# Tracing a minibinder's interface with a DUF992 protein

The target was a DUF992 domain-containing protein from Alphaproteobacteria.

Target sequence: MKTPVSTLGPSAALLAGLVLAGCANKADTVPCPPITAPVDTISAYQTTDEAGALIDMRFNGVSALCKVVGSGDIRMDVAIGMKLKRLDGGAVDDVVGITVGTAIVDAEDNVVANDRIIYRAGMSKEESLKYPVIDYRVTVNPDHRLVISLLPAP

Starting binder sequence: LSEEEMKKAKEKMRHLGYEDSDLEGAILLSQKLETEIDSNGNEVKSLILFYVMKDGIPMMFFFFFFN

Every structure and outcome here came from computation, and no affinity was measured.

## Candidate 1

The thing to know about F66K is that it greatly weakened the predicted interaction with the starting design's target. In that design, our first reference, F66 on the binder's third strand lay against target I42 and R58. The mutant could not be placed reliably. Lysine probably offered I42 a poorer hydrophobic surface while bringing positive charge near R58.

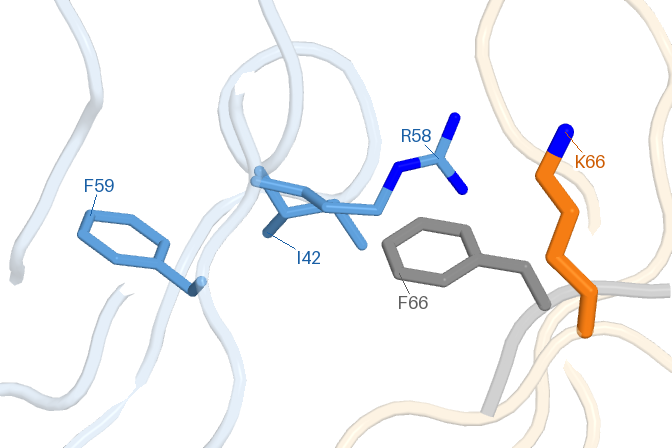
F66K overlaid on the reference pose near target I42, R58 and F59, with the old side chain gray, the new one orange and target residues blue. The close-ups each come from a single predicted structure, whose polar contacts are dashed; only those that persist from model to model count as bonds in the text.

## Candidate 2

Y18F, E36Q, D55G and M59F were evaluated together, and the predicted effect on binding was strongly unfavorable. In the reference, binder M59 met target A64 and L65, and E36 met target V39, while loop residues Y18 and D55 only grazed the target. No dependable pose emerged, so the responsible mutation remained unclear.

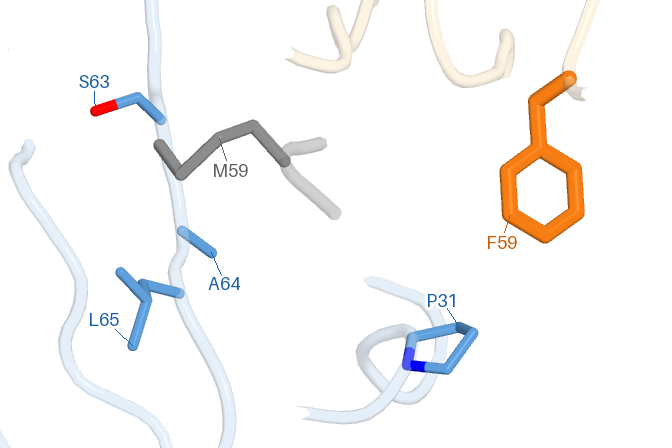
M59F overlaid on the reference pose near target S63, A64 and L65.

## Candidate 3

With I57K, the binder was predicted to grip about as well as before. This third-strand position kept its contact with target L65 and exchanged target K26 for T29. Lysine's aliphatic stem could apparently stand in for isoleucine, but the mutation was not kept.

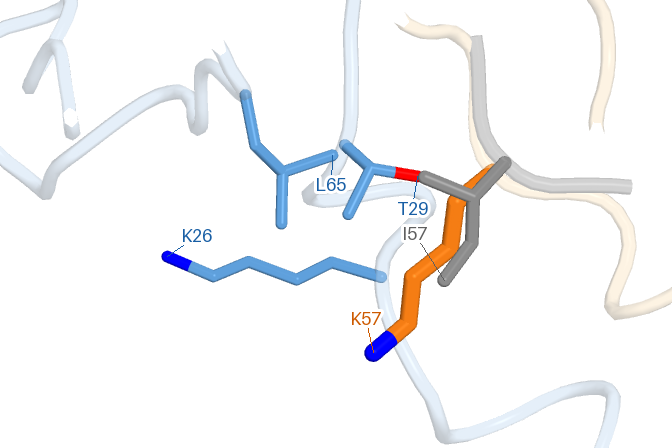
I57K with target K26, T29 and L65.

## Candidate 4

Together, H15L, E36A, F61V and F66Y weakened the predicted interaction. Binder L15 still met target Y131 but lacked histidine's hydrogen bond to target N60, and neighboring K12 and L16 also lost packing. Binder A36 and V61 kept their partners. New hydrogen bonds, including those from Y66 to the backbone of target I42 and F59, evidently did not compensate.

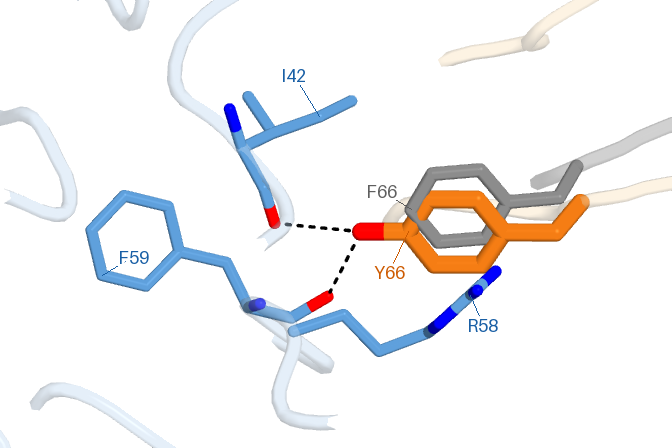
F66Y with target I42, R58 and F59.

## Candidate 5

For K12N, H15V, V44F and M60H, the predicted effect was strongly unfavorable, and the binder's placement became uncertain. The set altered both helix residues that had hydrogen-bonded to target N60, enlarged a side chain beside target V39 and I42, and put a polar ring where methionine had met target I35. Any of these could have contributed.

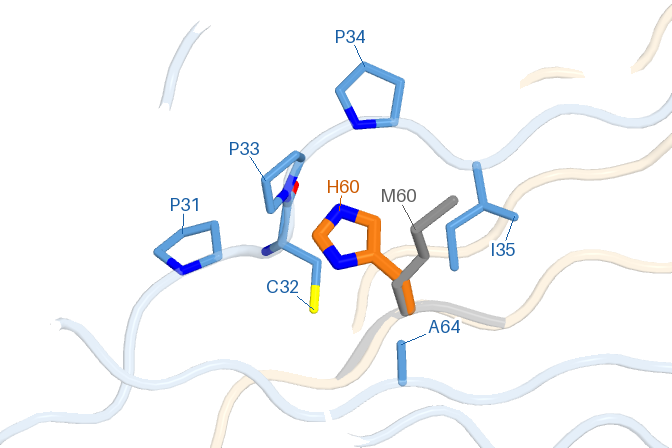
M60H overlaid on the reference pose near target C32, I35 and A64.

## Candidate 6

With F62L, the binder gripped the target better in the prediction, and this became the reference. On the third strand, L62 kept the backbone hydrogen bond to target V62 and the contact with target I35, giving up the one with T36. The contacts alone did not explain the gain, though a smaller hydrophobe may have fitted more comfortably between the chains.

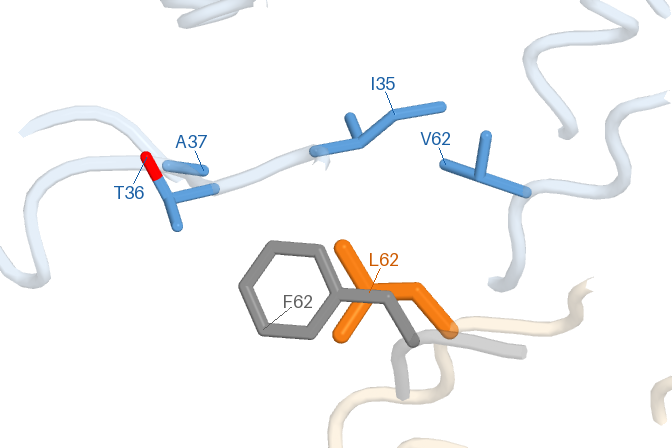
F62L with target I35, T36, A37 and V62.

## Candidate 7

The combination of F50N, I57K, M59L and M60S strengthened the predicted interaction and became the new reference. Binder S60 left target I35 but still met C32 and paired with the backbone of A64. Binder K57 and L59 both leaned on target L65, while N50, on the second strand, remained peripheral.

Unchanged binder P58 gained packing and a backbone hydrogen bond with target C66, extending the strand pairing. Less bulk nearby may have let the strands close up, but no single mutation could take the credit.

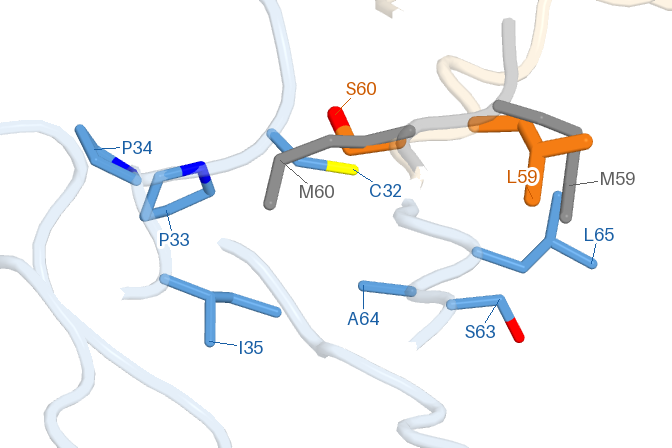
M60S and M59L with target C32, I35, A64 and L65.

## Candidate 8

Y18Q was evaluated next, and its predicted effect on binding was unfavorable. The binder's loop tyrosine had only brushed target S63 and L65, and glutamine made no lasting contact. So light a contact hardly explained the loss; the ring may also have supported the binder's own fold.

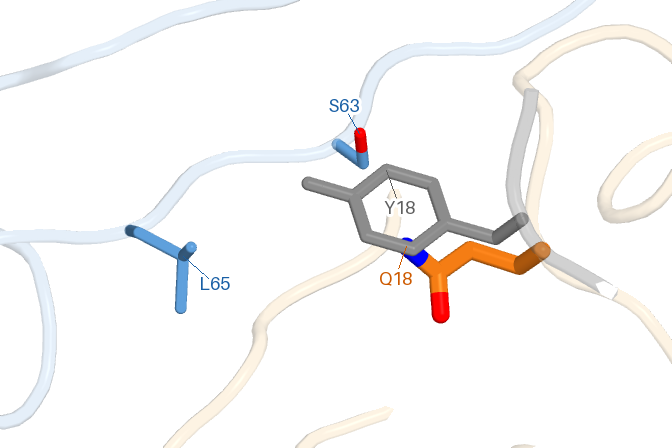
Y18Q with target S63 and L65.

## Candidate 9

With F64W, the predicted grip was about the same, and the reference stood. Tryptophan kept phenylalanine's contacts with target A37, I42 and F59 and spread across N60, G61 and V62. However, its backbone bond to target N60 disappeared, as did the one between binder P58 and target C66. Extra surface may have offset the lost pairing.

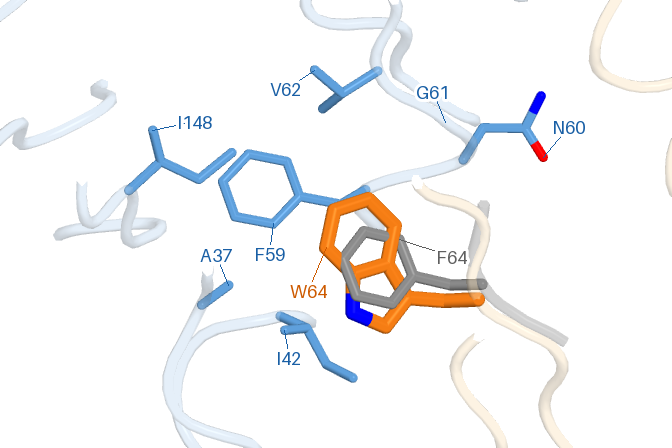
F64W with target A37, I42, F59, N60, G61 and V62.

## Candidate 10

Together, L16Y, I37L, S60N and F64M greatly weakened the predicted interaction. On the binder's helix, Y16 hydrogen-bonded to the backbone of target G61 and reached G81, but lost leucine's contacts with V62 and A79. Binder M64 retained target F59 while losing A37 and I42. Positions 37 and 60 kept their contacts, making the disturbed hydrophobic packing the likelier cause.

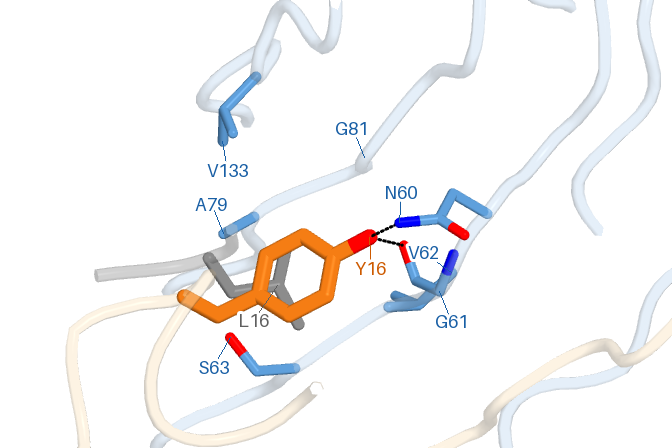
L16Y with target G61, V62, A79 and G81.

## Candidate 11

For L16M, F61Q, L62F and F64L, the prediction was strongly unfavorable, and the pose shifted. Binder M16 traded target A79 for S63, and Q61 paired with the backbone of target A64. The restored F62 lost its backbone bond to target V62, while L64 only skimmed target N60 and G61. The third strand seemed to have slipped from its seat.

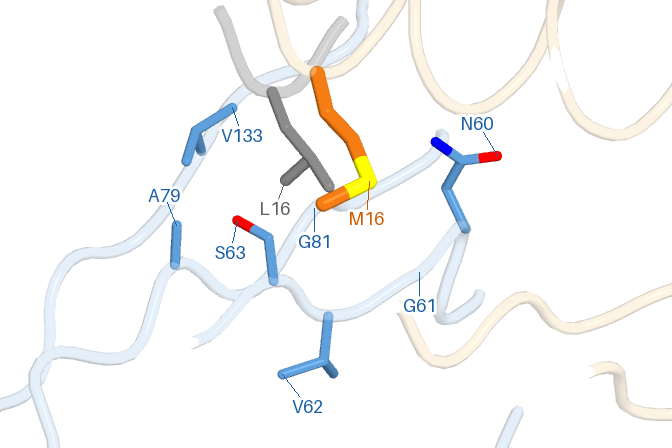
L16M with target G61, V62, S63 and A79.

## Candidate 12

With E36F, F61V, F63E and F64Y, the binder was predicted to grip far worse. Binder F36 still met target V39, but V61 and E63 made only glancing contact where phenylalanines had covered target S63 and G61. Binder Y64 lost target A37, and the pairing with target C66 opened. Small or charged side chains probably covered this stretch of strand poorly.

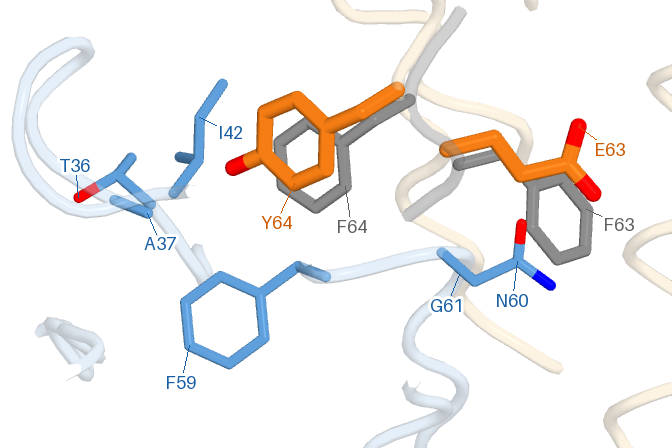
F64Y and F63E with target A37, I42, F59 and G61.

## Candidate 13

L16F, F61L, L62T and F64L greatly weakened the predicted interaction and produced a different pose. The strand register moved by two residues: binder T62 now paired with target A64, and binder L64 with target V62. Binder L61 moved to target L65, and F16 to target S63, A64, L65 and D77. Backbone bonds can form in several registers, so the original side chains had probably helped select one.

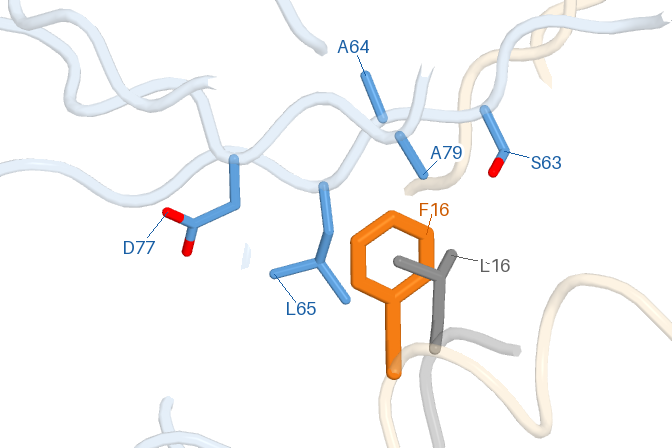
L16F, with the old binder overlaid on the new pose, near target S63, A64, L65 and D77.

## Candidate 14

K8L, H15E, G25N and F64Y were evaluated together, and the predicted effect was strongly unfavorable. Binder positions 8 and 25 had no persistent target contact before or after, and E15 kept target Y131 while adding a hydrogen bond to N60. Binder Y64 again lost target A37. Its hydroxyl may have suited that hydrophobic site poorly, although effects on the binder's fold could not be excluded.

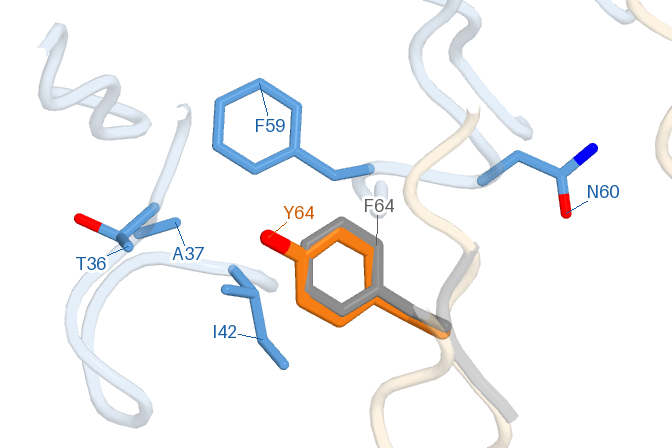
F64Y with target A37, I42, F59 and N60.

## Candidate 15

With P58R, the predicted grip was essentially unchanged, and the mutation was not kept. Arginine preserved the backbone bond to target C66 and the contact with target P31, exchanging packing against C66 for T29 and V30. The backbone pairing evidently did not require proline.

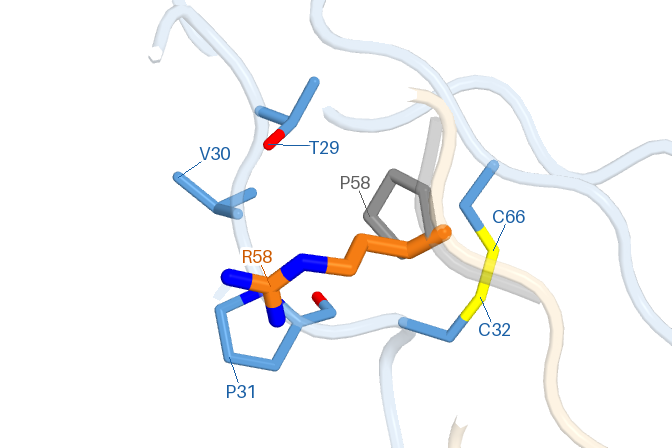
P58R with target T29, V30, P31 and C66.

## Candidate 16

Together, L16M, S60E, F64M and F66Q greatly weakened the predicted interaction. Binder M16 kept its partners and added target S63, but E60 lost target C32, and M64 lost target A37 and its backbone bond to N60. Binder Q66 still met target I42 and hydrogen-bonded to R58. The pairing with target C66 also opened, suggesting that the strand had loosened at both ends.

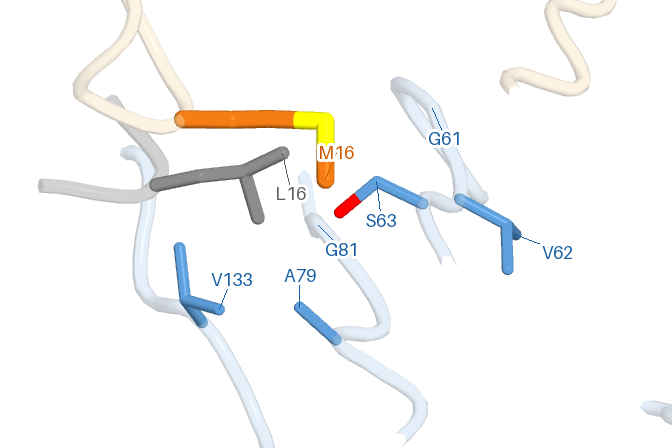
L16M with target G61, V62, S63 and A79.

## What the predictions favor

Candidate 7 was the best design overall, carrying F50N, I57K, M59L, M60S and F62L. Its interface was confidently modelled, and its predicted binding was far better than the starting design's.

Final binder sequence: LSEEEMKKAKEKMRHLGYEDSDLEGAILLSQKLETEIDSNGNEVKSLILNYVMKDGKPLSFLFFFFN

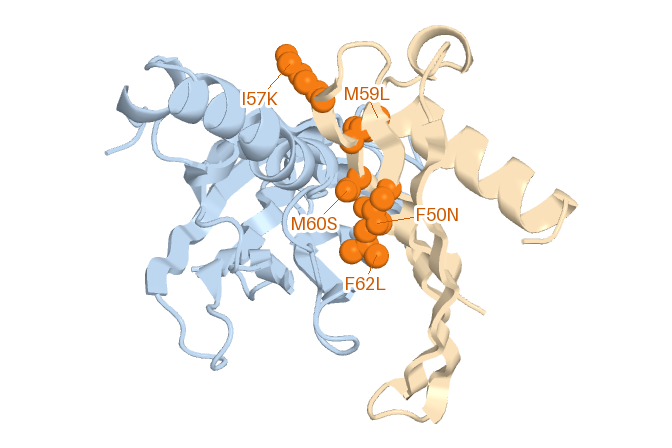
The final complex, with the target pale blue, the binder pale orange and the side chains that differ from the start as orange spheres.

The predictions favored a binder strand running along the target's, with binder positions 58, 60, 62 and 64 pairing with the backbones of target C66, A64, V62 and N60. Leucine was preferred to phenylalanine at binder 62, beside target I35. Small serine at 60 and leucine at 59 helped only as part of a set, while 57 and 58 tolerated long, basic side chains.

At binder 64, phenylalanine or tryptophan covered target A37, I42 and F59. Methionine, leucine and tyrosine lost A37 and appeared only in poorer combinations. Phenylalanine was also favored at 66, beside target I42 and R58, and, on less direct evidence, at 61 and 63. Beyond the strand, the best design kept L16 against target G61, V62 and A79, K12 bonded to target N60, and S39 bonded to target D40.

The predictions argued against lysine at binder 66, glutamine in place of Y18, and combinations that shifted the strand register or traded hydrophobic coverage for extra hydrogen bonds.